# Interface mutations in a minibinder against bacterial methylmalonyl-CoA epimerase

The target, a bacterial methylmalonyl-CoA epimerase, had the sequence: MIDKIHHIGIAVHSLDDALTFYRDTLGLDVHAQDTIEDQGVKAALLTIGQSEIELLEPTRPDSAVGRFLERKGEGLHHICFQTPNVDAELDALKQKGVELVDQKPRRGLAGMICFLHPKANKGVLVELATPID

The starting minibinder, 77 residues long, had the sequence: GEEETREYLRSFGLTEDQVDRILEAVEEADDVFQVISAVINILDEDMPGESFAYITELAMRLAGFFREYLEERNAAR

In the starting model, the binder met the site mainly through helices 3 and 4 and the loop between them. Helix 3 laid F33 against target Q39, G40, R60, D62 and S63, then ran alongside a target helix bearing the basic residues R67 and R71. Helix 4 covered a more hydrophobic surface that included target A64, F68, V101, F115 and L125, while the loop lay beside target P118 and G123.

The structures and binding effects described here, however plausible, were computed and not measured. Each round mutated the parent sequence, meaning the best binder so far, and was judged against it.

## The connecting loop and helix 4

Round 1 introduced S51->F, which was predicted to bind far worse. In the binder's loop, serine had touched target P118 and G123 and hydrogen bonded to the G123 backbone. A phenyl ring cannot replace a hydroxyl in such a bond, but the variant could not be placed reliably, so the cause remained uncertain.

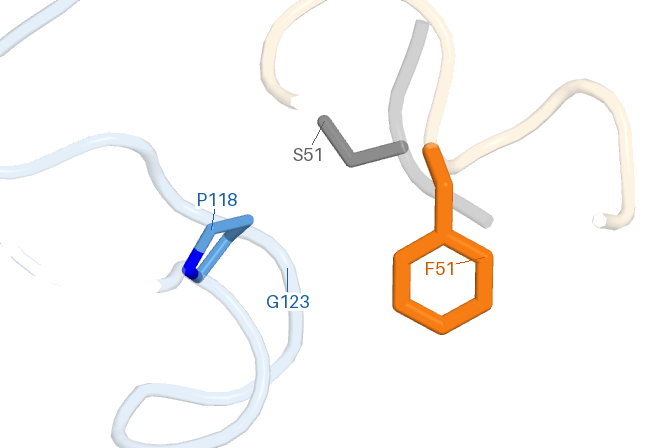
S51->F laid onto the parent's pose beside target P118 and G123, with the old side chain in gray, the new one in orange and target residues in blue. Each close-up shows one of several predicted models, with close polar atoms joined by dashes; a bond that most other predictions lack is treated as absent in the text.

In round 2, A53->S/Y54->Q was expected to reduce affinity sharply. On helix 4, A53 had rested against target F68 and L125, while Y54 had contacted target V101, H117 and P118 and hydrogen bonded to H117. No dependable binding mode emerged. Both mutations made a largely nonpolar contact more polar, a plausible cost that could not be divided between them.

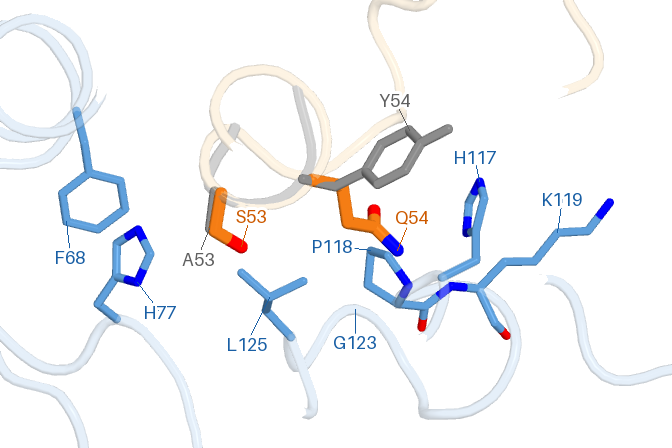
A53->S/Y54->Q laid onto the parent's pose, with target residues including F68, H117, P118 and L125.

Round 3 tested M60->Q, and the variant was predicted to bind better. This helix 4 position lay against target Q39 and A64 both before and after, so the contacts alone did not explain the gain. An amide of roughly methionine's length may have suited the polar Q39 better. The mutation entered the parent sequence.

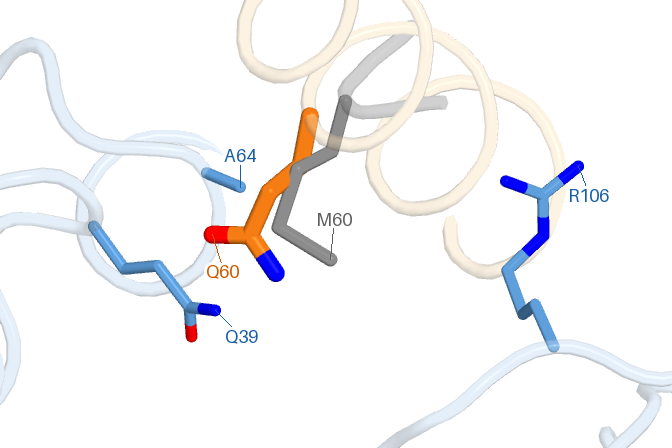
M60->Q beside target Q39, A64 and R106.

## Contacts along the target helix and its neighboring loop

The pair I36->W/F52->W, in round 4, was computed to be strongly unfavorable. I36 on helix 3 had only grazed target D62 and A64, whereas F52 on helix 4 had nestled among target F68, R71 and K72. The new pose was uncertain. The two bulky indoles may have crowded the interface, although neither could be blamed individually.

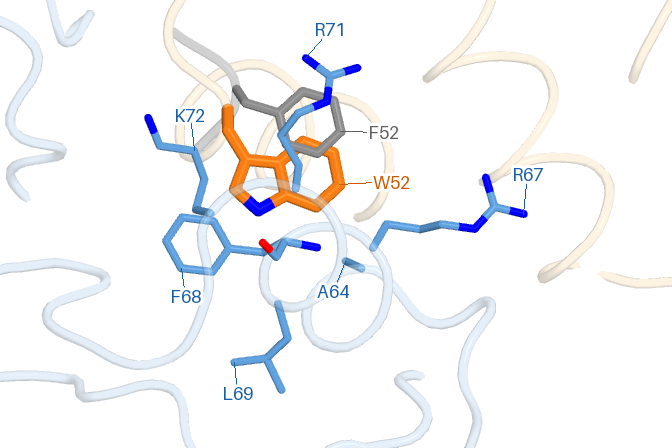
F52->W laid onto the parent's pose near target R67, F68, R71 and K72.

Round 5 brought I36->M/T56->A, which was predicted to destabilize the complex. It put a longer side chain at the glancing contact with target D62 and A64 and trimmed the helix 4 threonine that had leaned on A64. Poorer packing around that alanine was a possible cause, but the model was too uncertain to show it.

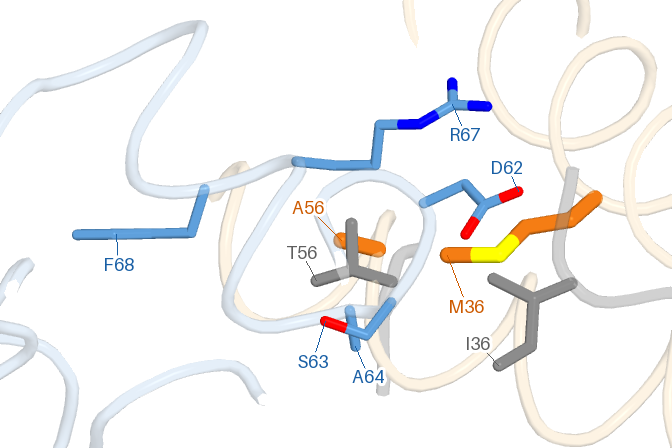
I36->M/T56->A with target D62, S63, A64, R67 and F68.

In round 6, F33->I/I40->M was predicted to bind much worse. On helix 3, F33 had spanned the patch from target Q39 and G40 to R60, D62 and S63, and I40 had supported target R67. The variant had no trustworthy placement. A branched side chain might cover that patch less well than a flat ring, though the methionine could also have contributed.

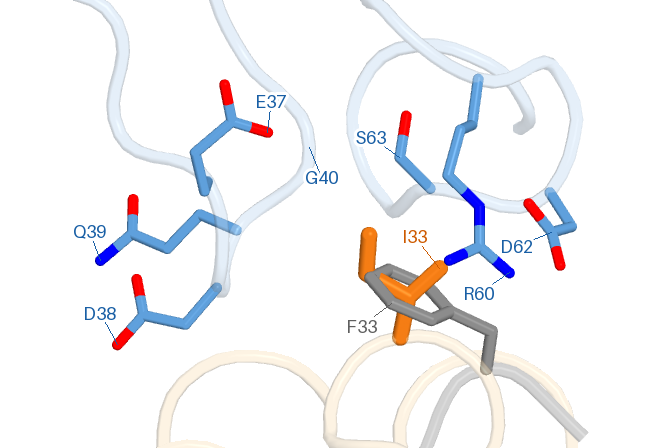
F33->I facing target Q39, G40, R60, D62 and S63.

Round 7, F33->Q/R61->Y, was expected to reduce affinity. It removed the same ring along with the helix 4 arginine that had formed a salt bridge with target D102 and touched target F115. Any relief of repulsion from nearby target R106 apparently failed to compensate, although the new contacts could not be established.

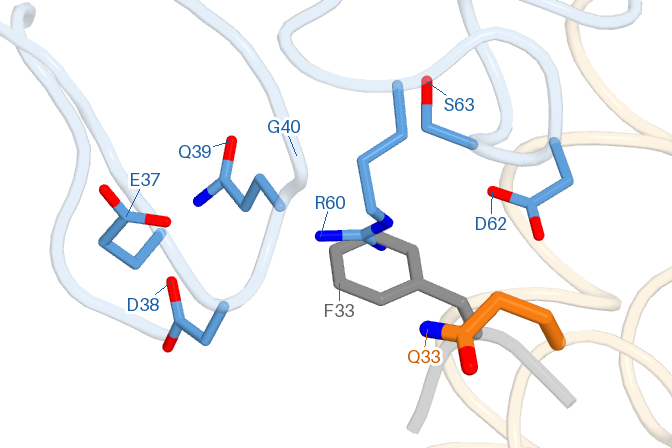
F33->Q amid target Q39, G40, R60, D62 and S63.

For F52->Q/R61->N, in round 8, the prediction was a large destabilization of the complex. Glutamine lacked the aromatic surface that had met target F68, R71 and K72, and asparagine lacked the charge that had paired with target D102. Either loss might have explained why the binder found no well-defined position.

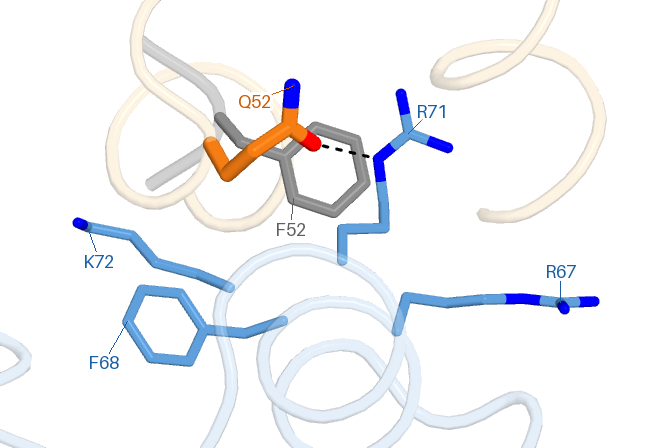
F52->Q with target R67, F68, R71 and K72.

## The target strands and the interface rim

Round 9 examined E57->M, which was computed to be essentially neutral. On helix 4, glutamate had contacted target F115, and methionine reached target L125 as well. Although a nonpolar chain seemed well matched to these strand residues, the added contact brought no clear benefit, and the parent sequence kept E57.

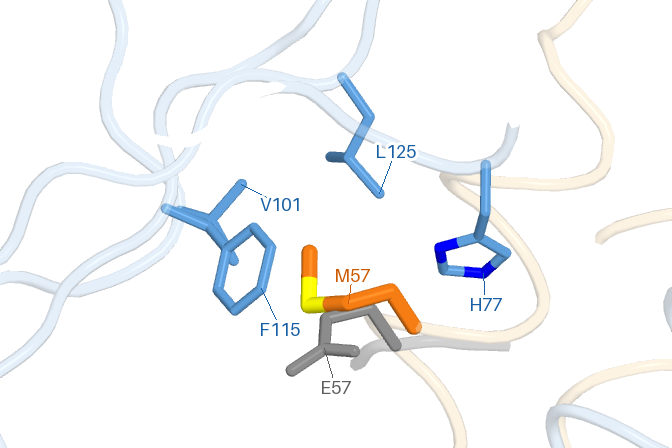
E57->M near target H77, V101, F115 and L125.

In round 10, I40->W/E57->Y was expected to reduce affinity greatly. Large rings replaced the side chains that had lain against target R67 and F115, respectively, and the binding geometry became unreliable. One or both may have been too bulky to let the helices settle onto the target.

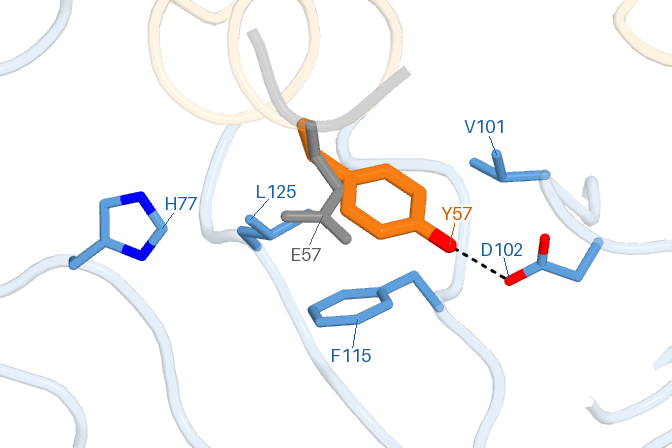
E57->Y with target H77, V101, D102, F115 and L125.

Round 11 repeated S51->F, now alongside Q60, and it was again predicted to bind far worse. In this parent the serine had touched only target P118, so loss of the hydrogen bond to target G123 could not be a general explanation. The phenylalanine's contacts again went unresolved.

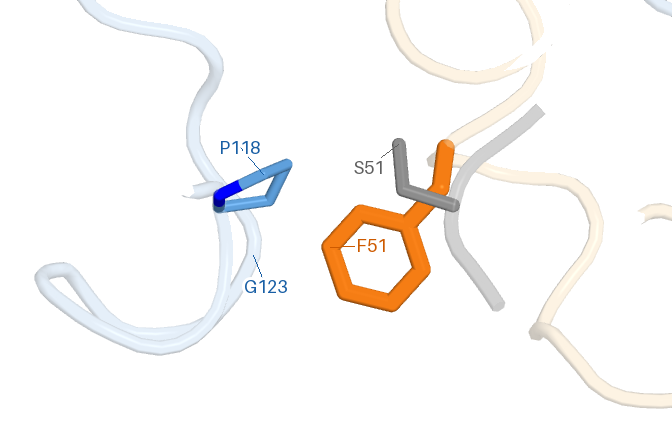
S51->F beside target P118 and G123.

S51->L/Q60->T, in round 12, was computed to be highly unfavorable. It enlarged the loop residue beside target P118 and put a short, branched side chain where glutamine had reached target Q39 and A64. No credible pose resulted, and the two effects could not be separated.

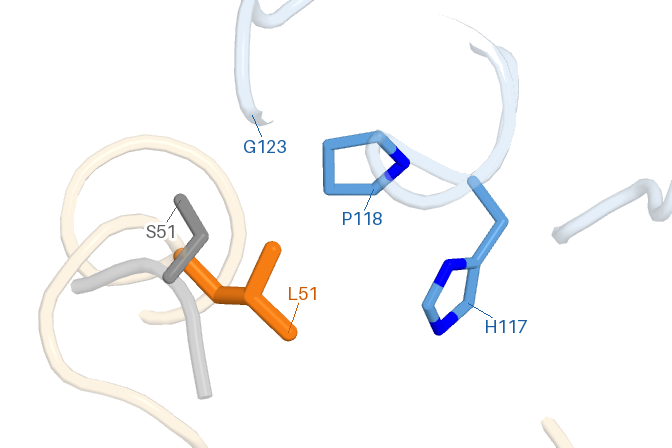
S51->L near target H117, P118 and G123.

Round 13 made the single mutation Y54->I, which was predicted to destabilize the complex severely. The tyrosine had lain against target V101, H117 and P118, while the isoleucine variant could not be positioned with confidence. Together with round 2, this suggested that the site needed the shape or reach of tyrosine, with hydrophobicity alone being insufficient.

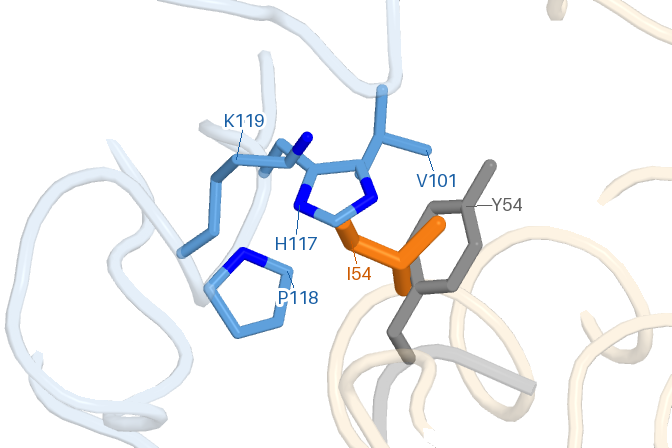
Y54->I laid onto the parent's pose among target V101, H117, P118 and K119.

In round 14, S11->V/F33->H was predicted to bind much worse. S11 on helix 1 had scarcely reached target Q103, whereas F33 had covered the broad patch around target Q39 and D62. The new contacts were indeterminate. A smaller, more polar ring may have been a poor substitute, but F33 had not been mutated alone.

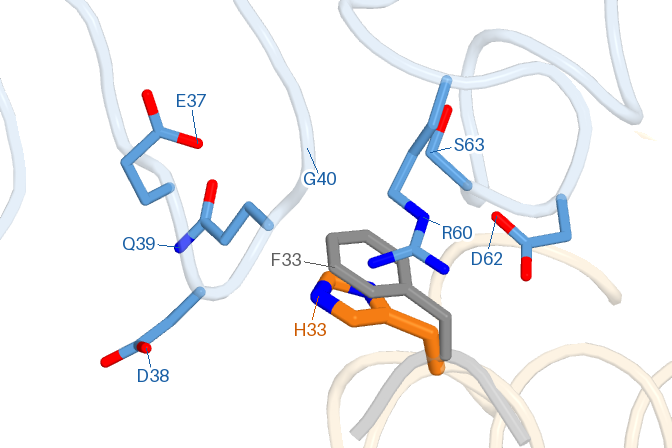
F33->H against target Q39, G40, R60, D62 and S63.

## The target's basic helix and adjoining surfaces

Round 15 combined D17->S/N41->D and was expected to enhance affinity. Position 17 on helix 2 made no lasting target contact in either form. On helix 3, N41 had also lacked a steady partner in this parent, but D41 formed a salt bridge with target R67. Elsewhere, binder S51 regained its contact and hydrogen bond with target G123, while the binder's own R67 lost a salt bridge to target D38. The new charge pair was the likelier source of the gain, though it was not tested alone. Both mutations were carried forward.

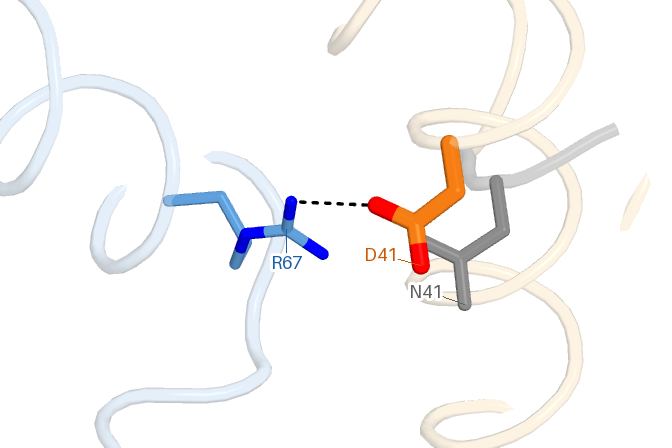
N41->D beside target R67.

F52->W, made on its own in round 16, was computed to be unfavorable. Tryptophan kept the contacts with target F68, R71 and K72, and also touched target R67 and hydrogen bonded to its backbone. Binder T56, R61 and R67 gained contacts with target R67, F115 and D38, respectively. These additions did not explain the decline; perhaps the larger ring fitted only with strain. The parent sequence retained F52.

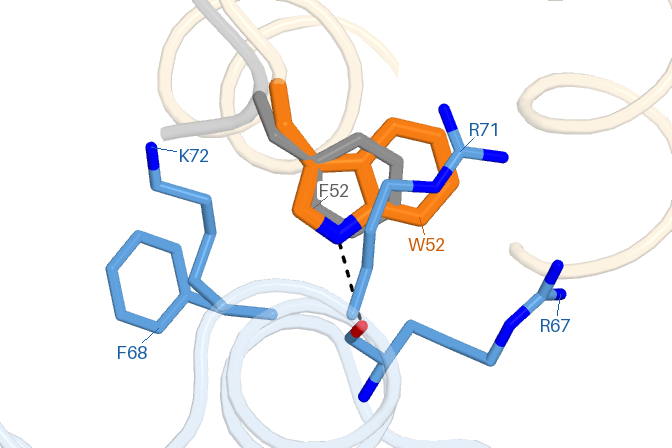
F52->W among target R67, F68, R71 and K72.

Round 17 returned to S51->F, which this time was predicted to stabilize the complex. The ring gave up serine's hydrogen bond but spread across target H117, P118, K119 and G123, and the backbone of binder G49 gained a hydrogen bond to target K72. Only D17->S/N41->D distinguished this parent from that of round 11, so the D41 salt bridge may have steadied a pose that could accommodate the ring. F51 joined the parent sequence.

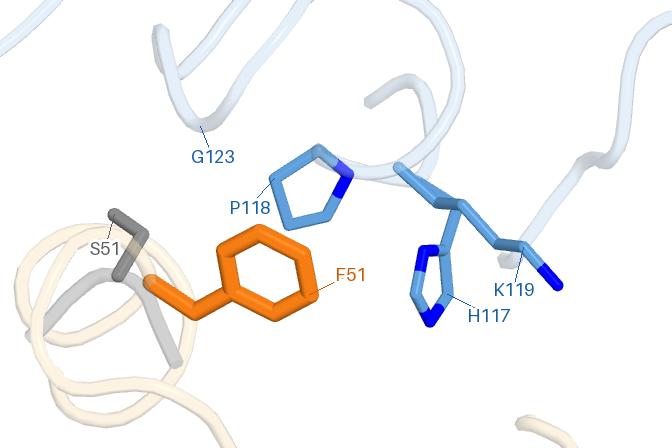
S51->F with target H117, P118, K119 and G123.

In round 18, S37->N/E57->M was predicted to bind better. On helix 3, asparagine preserved serine's hydrogen bond to target R67, added one to the backbone of target D62, and lay against both residues. M57 again extended from target F115 to L125, and binder I36 settled against target A64. The neutral result of round 9 hinted that asparagine's longer reach mattered, but the parent had since changed, so the credit belonged to the pair. Both were kept.

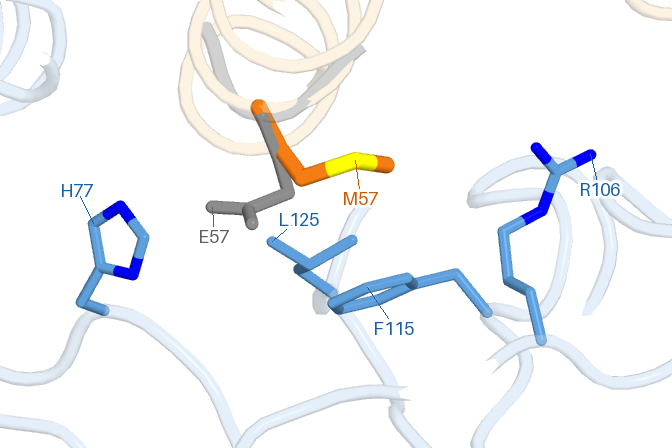
E57->M near target H77, R106, F115 and L125.

## The interface as a whole

The best design carried D17->S/S37->N/N41->D/S51->F/E57->M/M60->Q. It had a confidently modelled interface and was predicted to bind far better than the starting minibinder.

Its sequence was: GEEETREYLRSFGLTESQVDRILEAVEEADDVFQVINAVIDILDEDMPGEFFAYITMLAQRLAGFFREYLEERNAAR

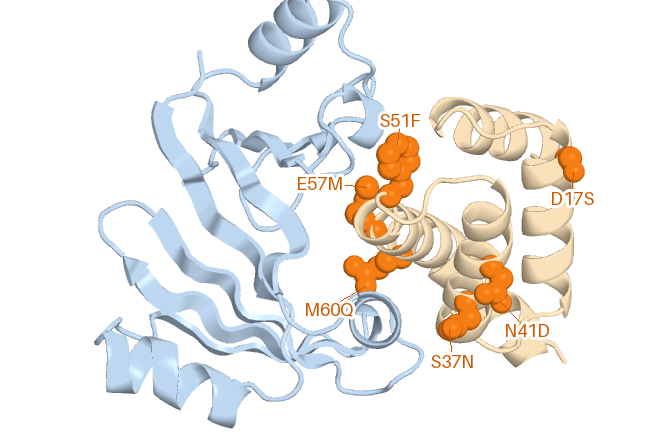
The whole final complex, with the target in pale blue, the binder in pale orange and side chains that differ from the start as orange spheres.

Along the target's basic helix, the predictions favored polar and acidic partners: binder N37 linking target D62 and R67, D41 pairing with target R67, and the unvaried D44 pairing with target R71. Binder Q60, which hydrogen bonded to target Q39 in the final model, was preferred to methionine, and binder R61 kept its salt bridge with target D102. Small binder residues at 53 and 56 lay against target F68, while methionine at 57 was compatible with target F115 and L125.

The predictions also favored aromatic binder residues: F33 over the patch around target Q39, F52 beside target F68, and Y54 against target H117 and P118. They argued against tryptophan at 52 and isoleucine at 54 and, on the weaker evidence of paired mutations, against replacing F33 or R61 or placing large rings at 36, 40 or 57. Phenylalanine at 51 was favored only once S17 and D41 were present, which suggested avoiding bulk in that loop until helix 3 was well anchored to the target.